Interviewer: What is the target?

Designer: It is a protein from the Microgenomates group containing a Phage-Barnase-EndoU-ColicinE5/D-RelE like nuclease 3 domain, and our sequence may cover just that domain. The site is a patch of strands bordered by helices and loops.

Interviewer: Here is the target sequence: MHLLKGAAKDFFKKNKYVYSPTFRKEKIFLNSKGINHLFYKGSRSGRNLKEVQTRIKLLPRAITLLKLMPIAQEEDFYIQDKVKYKFWAFEGVVKGKKIKVIVRQIGNGNKHFWSVIPSWRKNRFGIVNSRKKLSKT

And here is the starting binder, a nanobody: QVQLVESGGGLVQPGGRLRLSCAASGFIFRKMDRQWYRQSPGTERELVAAIDGSGGSTDYGDSVKGRFTISRDNAKTTVYLEMNSLKPEDTATYYCSADRFSLDYWGRGTQVTVSS

Folding the sequences together gives this model.
Amino acid sequence: MHLLKGAAKDFFKKNKYVYSPTFRKEKIFLNSKGINHLFYKGSRSGRNLKEVQTRIKLLPRAITLLKLMPIAQEEDFYIQDKVKYKFWAFEGVVKGKKIKVIVRQIGNGNKHFWSVIPSWRKNRFGIVNSRKKLSKT
Amino acid sequence: QVQLVESGGGLVQPGGRLRLSCAASGFIFRKMDRQWYRQSPGTERELVAAIDGSGGSTDYGDSVKGRFTISRDNAKTTVYLEMNSLKPEDTATYYCSADRFSLDYWGRGTQVTVSS
Repeated sequence: MHLLKGAAKDFFKKNKYVYSPTFRKEKIFLNSKGINHLFYKGSRSGRNLKEVQTRIKLLPRAITLLKLMPIAQEEDFYIQDKVKYKFWAFEGVVKGKKIKVIVRQIGNGNKHFWSVIPSWRKNRFGIVNSRKKLSKT
Repeated sequence: QVQLVESGGGLVQPGGRLRLSCAASGFIFRKMDRQWYRQSPGTERELVAAIDGSGGSTDYGDSVKGRFTISRDNAKTTVYLEMNSLKPEDTATYYCSADRFSLDYWGRGTQVTVSS
């Protein structure tokens, strides 16, 4: 895990932001919030090693997708303690892999990279992290 | 803080029925995708039912199709699992979950025991 944190930090140092046509070429920052979410789910639950490796491997594809997509496929928000947390989801195929990239904005702050997920991880019904077939047999 | 709380579990005879509820509290998206999972001791957690954020699409595990129905009430941020024709193999801890935008939340679970 320590080596993976170093790799993520190095990638973010080399790619501090990206422009997206969706936001009229506003900067989308790759910052500590995105790094932290690669390793932790919001409740301090650590992600497993394989999940972290997969997400880090997809980071270059995430950059490419954000640069190319003119519109997000989904957007929504929630409010916590009078602060708005807004999210955008982008889906596409990059270098033969279908991925989903999430961008977040907290209040009036800068937009930042939040997550990258292989699309196989979610089906059309929102099922996540199940690597095993649903089966009773 | 988002919290999911399951209720409605219990002991029931084979052929019986139960209705599970999962209420969400905190700052959750109205259009969260919701799921029910179950786990028996010594087994891996399995998906039982799923309903998307719009409420238009549902899916079920093969072993429960035709017997279980998932539904949602977005006004109460609650998801339900109607369980009919219960069998001993349905005995498990049932967990609800919610997810959107790479944010996922899990309940503590409620026990369902099907035994004569």

Numbering runs sequentially along each chain, with no antibody scheme. How do the two meet?

Designer: The binder's CDR1 lies along the target strand from D76 to Q80, and CDR2 touches the target's F125. CDR3 spans the strands around the target's F87 and W114 and reaches its H37 and K41. The structures and the effects on binding are all predictions, so they may be mistaken.

Interviewer: Say we put S102D into CDR3. Is the prediction a gain, a loss or no real change in binding?

Designer: A gain. The serine hydrogen-bonds to the target's S115 and, through its backbone, to H37. Aspartate keeps those bonds and, with the binder slightly or substantially repositioned, adds salt bridges to the target's R47 and R55. A negative charge probably suits this positive corner. The mutant becomes the best design so far.

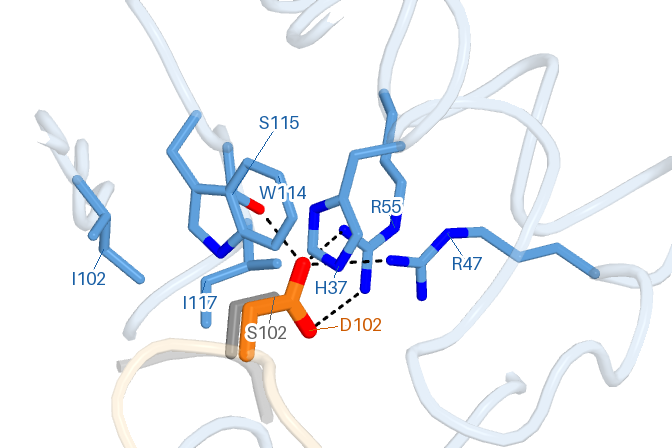
S102D near the target's H37, R47, R55 and S115, with the old side chain gray, the new one orange and target residues blue. Dashes in these pictures mark polar contacts in a single prediction; the discussion ignores those that don't recur across predictions.

Interviewer: Where is F101S, next door, predicted to land relative to the best design so far?

Designer: Far below it. The phenylalanine nestles against the target's F87, A89, I102 and the stretch from E74 to D76, while its backbone bonds to W114. With serine there is no reliable model of the complex. A small polar side chain presumably cannot fill that largely hydrophobic pocket, so F101 stays.

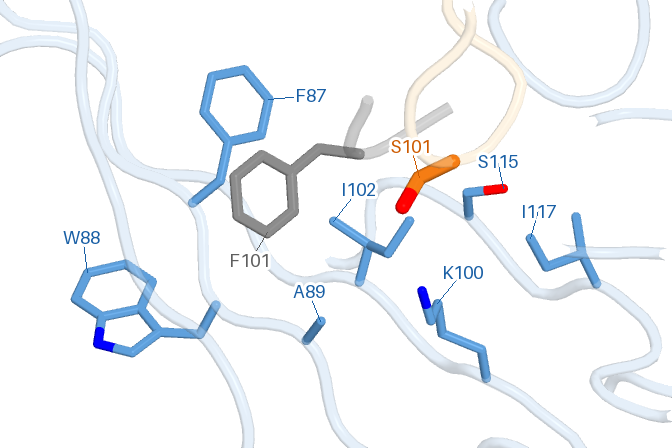
F101S laid onto the earlier design's pose, near the target's F87, A89 and I102.

Interviewer: Is the nanobody expected to be a worse binder after D102N?

Designer: Yes, it is predicted to bind worse. Asparagine has nearly the shape of aspartate and still hydrogen-bonds to the target's R47, R55 and S115, but being neutral it forms no salt bridges. The binder also moves, and its D104 leaves the target's K41. The charge itself seems to matter, and we keep D102.

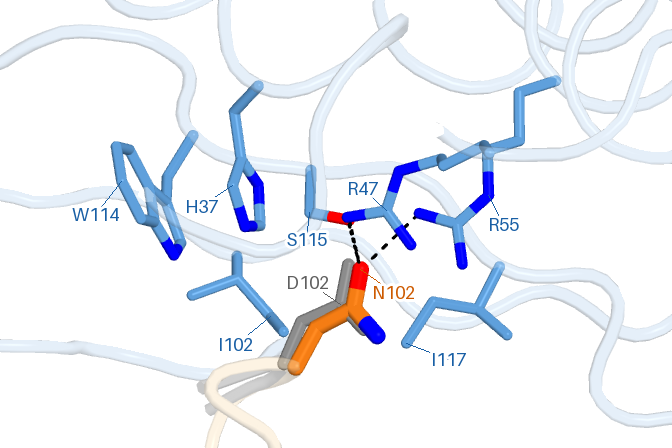
D102N among the target's H37, R47, R55 and S115.

Interviewer: In which direction do D52F in CDR2, R100P in CDR3 and D102N together push predicted binding?

Designer: Downward. Position 52 trades the target's F125 for L134. Proline gives up the arginine's salt bridges to the target's E74 and D76, and asparagine forfeits those to R47 and R55. D102N is unfavorable alone, so we cannot say what the other edits cost. None is kept.

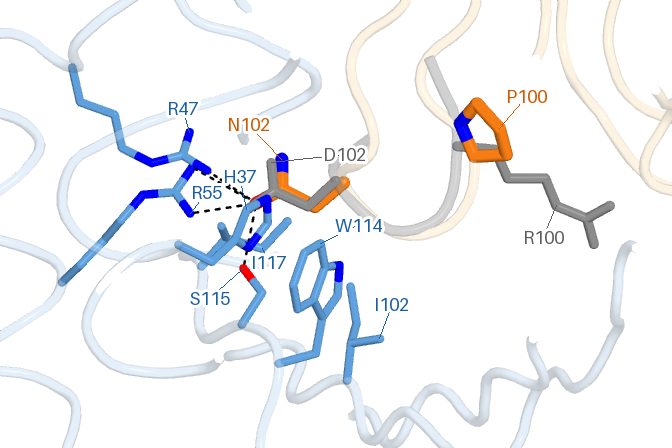
D102N and R100P, with the target's H37, R47, R55 and S115.

Interviewer: Is the K31N mutant, in CDR1, predicted to be stronger or weaker than the best design so far?

Designer: Neither, it is about on par. Lysine and asparagine both lack a lasting contact with the target, which may be why the charge matters little here. The binder resettles and its D102 picks up the target's I117, without evident benefit. K31 stays.

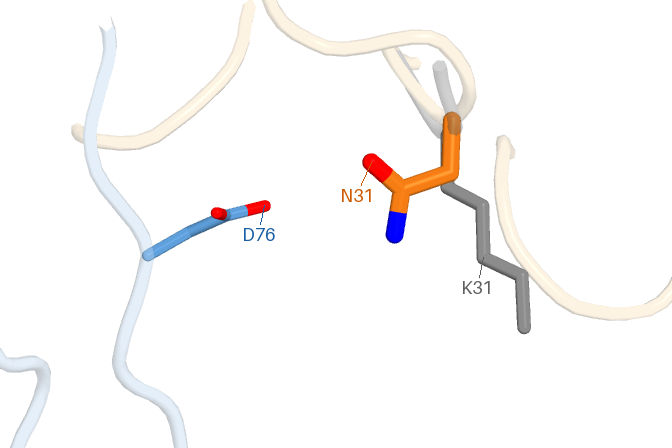
K31N near the target's D76.

Interviewer: Suppose we make D104E in CDR3. A predicted gain, loss or no real change?

Designer: A gain. In the current model, aspartate lies against the target's K41, forms a salt bridge with it and hydrogen-bonds to G42 and S43. Glutamate, one carbon longer, keeps only the salt bridge in an altered pose. Extra reach might help, but the contacts don't explain the improvement. This is now the best design so far, carrying D102 and E104.

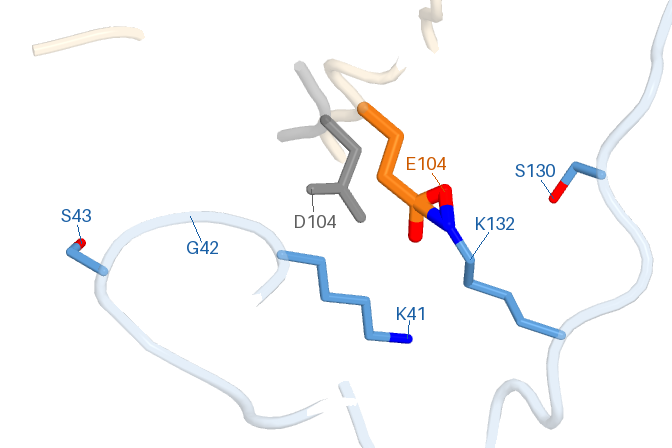
D104E beside the target's K41, G42 and S43.

Interviewer: Where does the prediction place L103F, also in CDR3, against that design?

Designer: On par. Leucine rests against the target's F87 and W114, whereas phenylalanine meets only F87. As the binder adjusts, F101 gains the target's W88, but the backbone bonds to W114 and H37 disappear and R100 loosens against D76. The larger ring appears to rearrange things for no net benefit, so leucine remains.

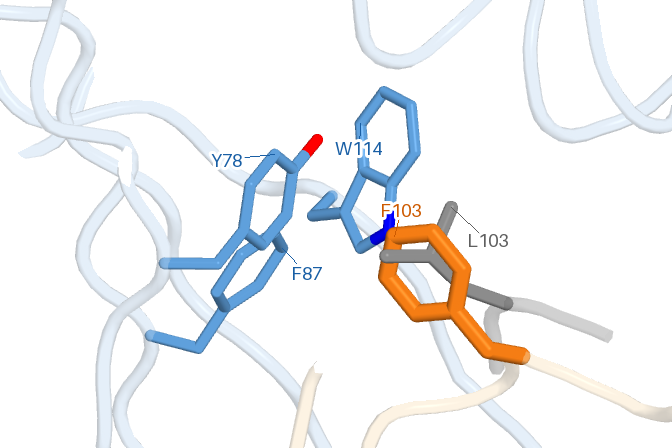
L103F with the target's Y78, F87 and W114.

Interviewer: With E104 in place, does K31N make for a worse predicted binder?

Designer: No, it is expected to bind about the same. Lysine has no stable partner, and asparagine only grazes the target's D76 after the binder moves. Position 31 looks peripheral, and the edit is not kept.

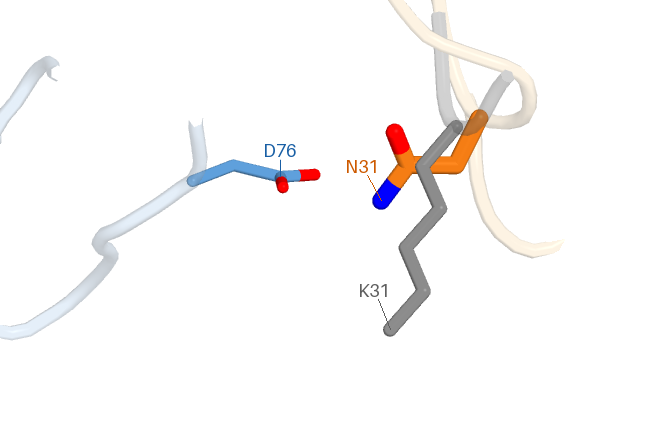
K31N and the target's D76.

Interviewer: Which way does D99Y, in CDR3, push computed binding?

Designer: Nowhere, it stays put. Aspartate makes no persistent contact, while tyrosine reaches the target's G126 in a changed pose. Touching a loop glycine probably offers too little to matter. We stay with D99.

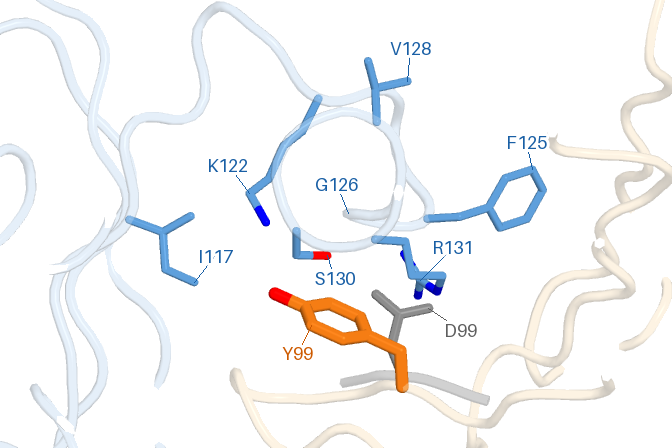
D99Y near the target's F125, G126 and V128.

Interviewer: And is D102N, made alongside E104, predicted to be stronger or weaker than the best design so far?

Designer: Weaker. The contacts with the target's H37, S115 and I117 survive, but the salt bridges give way to a neutral hydrogen bond with R55, and R47 is lost. That again points to the negative charge, so aspartate stays.

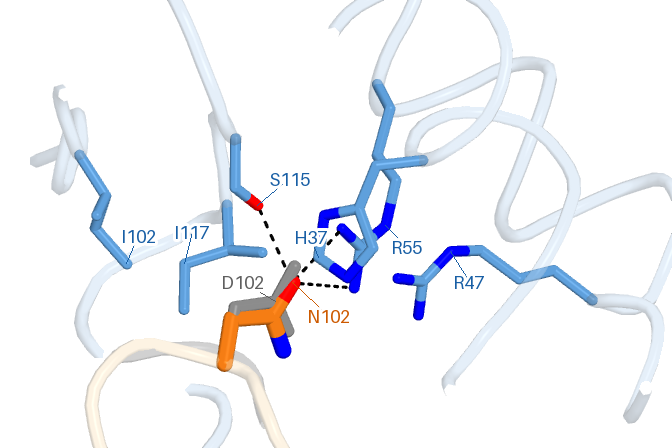
D102N facing the target's H37, R47, R55 and S115.

Interviewer: Say we introduce E104W. Gain, loss or no real change in predicted binding?

Designer: No real change. Glutamate's salt bridge to the target's K41 goes, the binder reorients, and tryptophan finds no regular partner. The bridge therefore seems dispensable, and it cannot by itself account for glutamate's advantage over aspartate. E104 is retained.

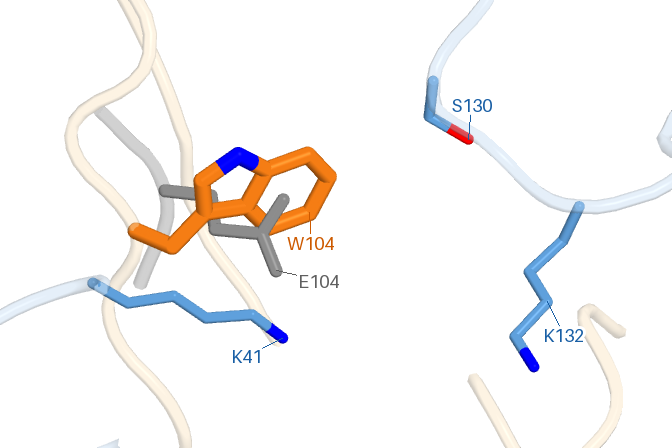
E104W near the target's K41, S130 and K132.

Interviewer: Take F27Y in CDR1, D59E in CDR2 and D99G in CDR3. Where is that mutant expected to land relative to the best design so far?

Designer: Level with it. Tyrosine keeps the phenylalanine's contacts with the target's Y78 and Q80 and adds I79. Position 59 leaves the target's F125 and just brushes L134 and S135, while position 99 stays out of contact. The edits may each be harmless or may offset one another. None carries forward.

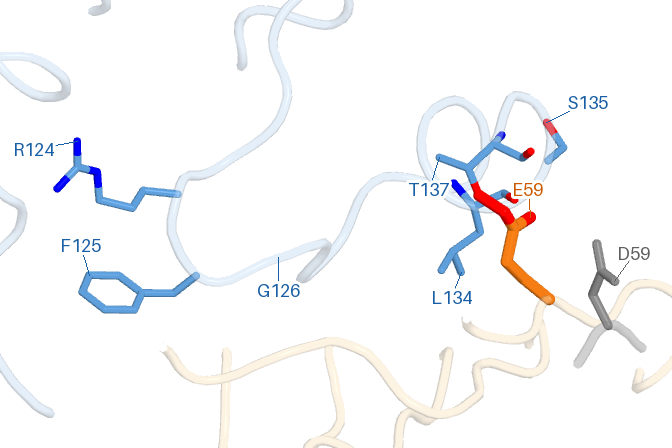
D59E near the target's F125, L134 and S135.

Interviewer: Is the binder predicted to be worse after D52N and S57D in CDR2, plus L103Y?

Designer: Yes, worse. Neither CDR2 position engages the target consistently, before or after. Tyrosine keeps leucine's contacts with the target's F87 and W114 and even adds a hydrogen bond to Y78. These contacts don't account for the decline, and no edit can be singled out. We drop all three.

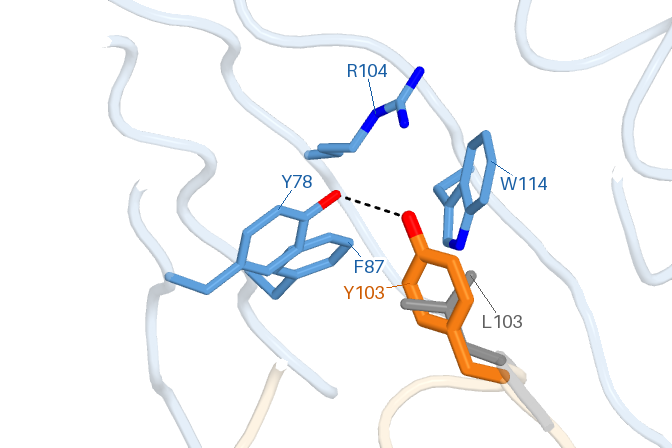
L103Y with the target's Y78, F87 and W114.

Interviewer: In which direction do D59L, F101Y and E104I move the prediction?

Designer: Downward. Leucine still touches the target's F125, and isoleucine touches K41 without a salt bridge. Tyrosine stays in the pocket and hydrogen-bonds to the backbone of the target's D76, but loses E74 and E75, while the binder's R100 loosens against D76. The added hydroxyl may fit poorly, though that edit is not isolated. The best design so far stands.

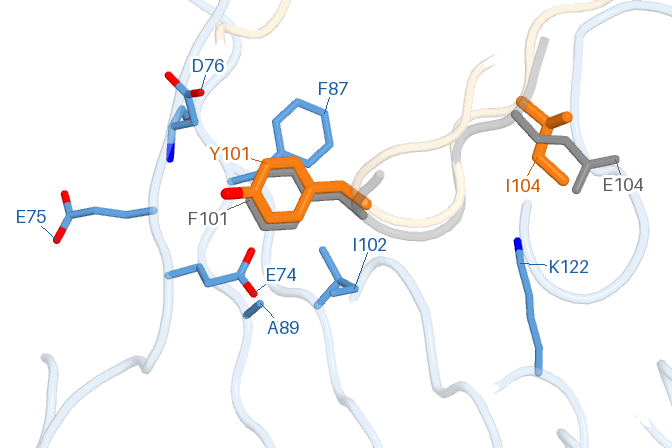
F101Y and E104I, with the target's E74, D76, F87, A89 and I102.

Interviewer: Is a mutant with I51F and S57Q in CDR2, plus F101G, expected to be stronger or weaker than that design?

Designer: Far weaker. No dependable bound structure emerges. The original I51 and S57 have no sustained target contact, whereas glycine removes the whole ring from the pocket by the target's F87 and A89. Given F101S, that is the likely cause, though the CDR2 edits may contribute. None is kept.

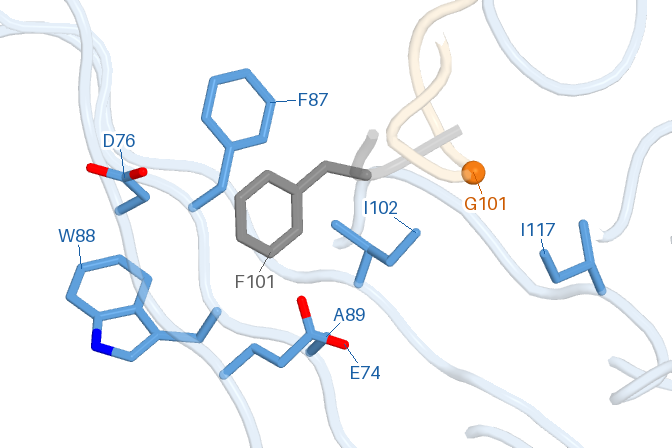
F101G laid onto the earlier design's pose, near the target's F87, A89 and I102.

Interviewer: Say we combine F29L in CDR1, G53W in CDR2 and D99T. Predicted gain, loss or no real change?

Designer: A gain. Leucine keeps phenylalanine's contacts with the target's D76, F77 and Y78 but gives up F87. Where glycine offers no contact, tryptophan lies against the target's E74 and hydrogen-bonds to it. Position 99 remains unengaged. Meanwhile, the binder's R100 loosens against D76 and its L103 leaves W114. The tryptophan is a plausible contributor, but the credit belongs to the set. All three enter the best design so far.

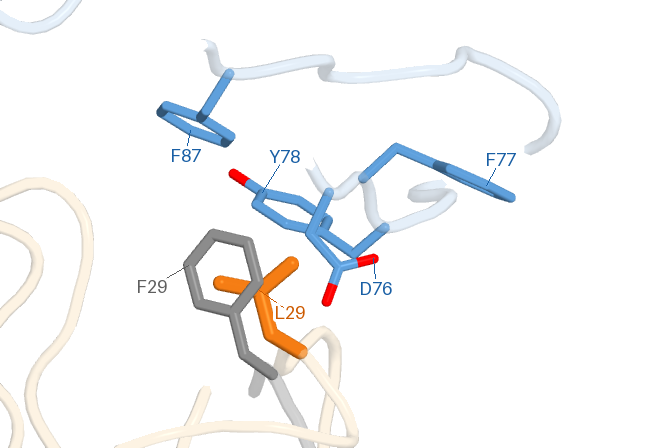
F29L against the target's D76, F77, Y78 and F87.

Interviewer: Where is L29Q predicted to land relative to that?

Designer: Far below it. Glutamine replaces leucine's close fit along the target's D76, F77 and Y78 with a hydrogen bond to the F77 backbone. The binder moves, and although L103 regains W114, W53 no longer lies against E74. This surface seems to need nonpolar cover, so leucine stays.

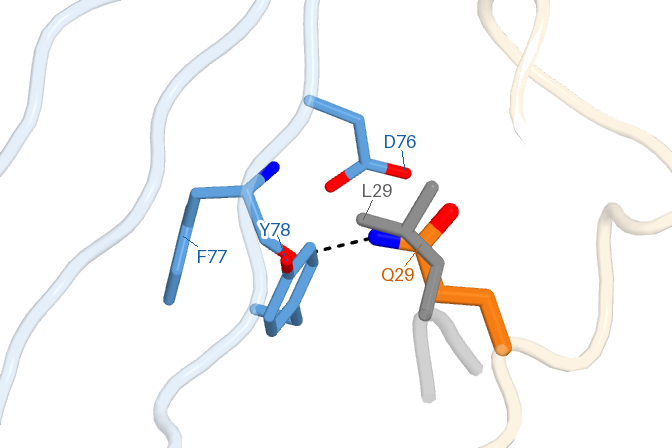
L29Q beside the target's D76, F77 and Y78.

Interviewer: Is the nanobody a worse predicted binder after L29I?

Designer: No, it is expected to bind about the same. Isoleucine covers the same target residues and also reaches F87, while the binder's L103 regains W114. Hydrophobic character seems to count more than exact branching. We keep leucine.

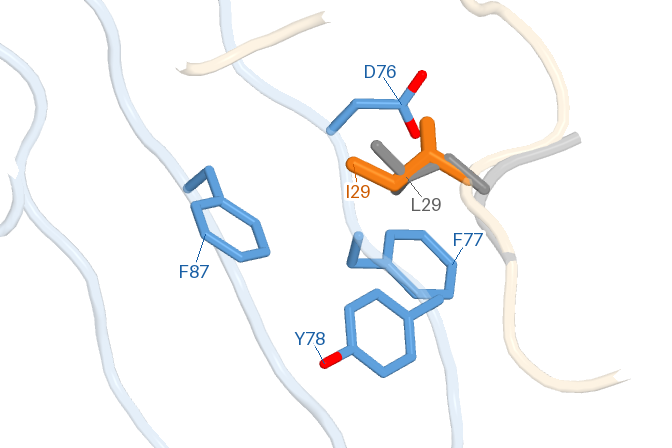
L29I with the target's D76, F77, Y78 and F87.

Interviewer: Which design is best overall?

Designer: The one carrying F29L, G53W, D99T, S102D and D104E. It is predicted to bind far better than the start, with a confidently modelled interface.

Its sequence is: QVQLVESGGGLVQPGGRLRLSCAASGFILRKMDRQWYRQSPGTERELVAAIDWSGGSTDYGDSVKGRFTISRDNAKTTVYLEMNSLKPEDTATYYCSATRFDLEYWGRGTQVTVSS

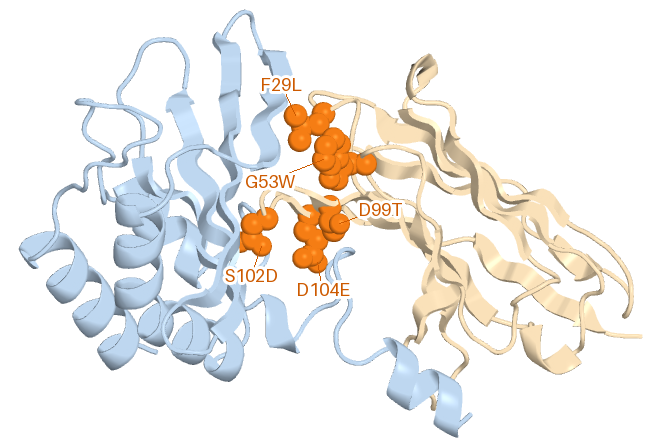
The whole final complex, with the target pale blue, the binder pale orange and the side chains that differ from the start as orange spheres.

Interviewer: So what does this target want from a binder?

Designer: The predictions favor phenylalanine at binder position 101, filling the pocket by the target's F87, A89 and I102, and aspartate at 102, facing its R47 and R55. They favor a hydrophobic side chain at 29 along the target's D76 to Y78, with leucine and isoleucine about equal.

Around that core, the binder's R100 pairs with the target's E74 and D76, and W53 also meets E74, though neither is tested alone. Leucine or phenylalanine serves at 103. At 104, glutamate is favored over aspartate, yet tryptophan does about as well. Positions 31 and 99 look tolerant.

What the predictions argue against is a small side chain at 101, a neutral replacement at 102, or a polar one such as glutamine at 29.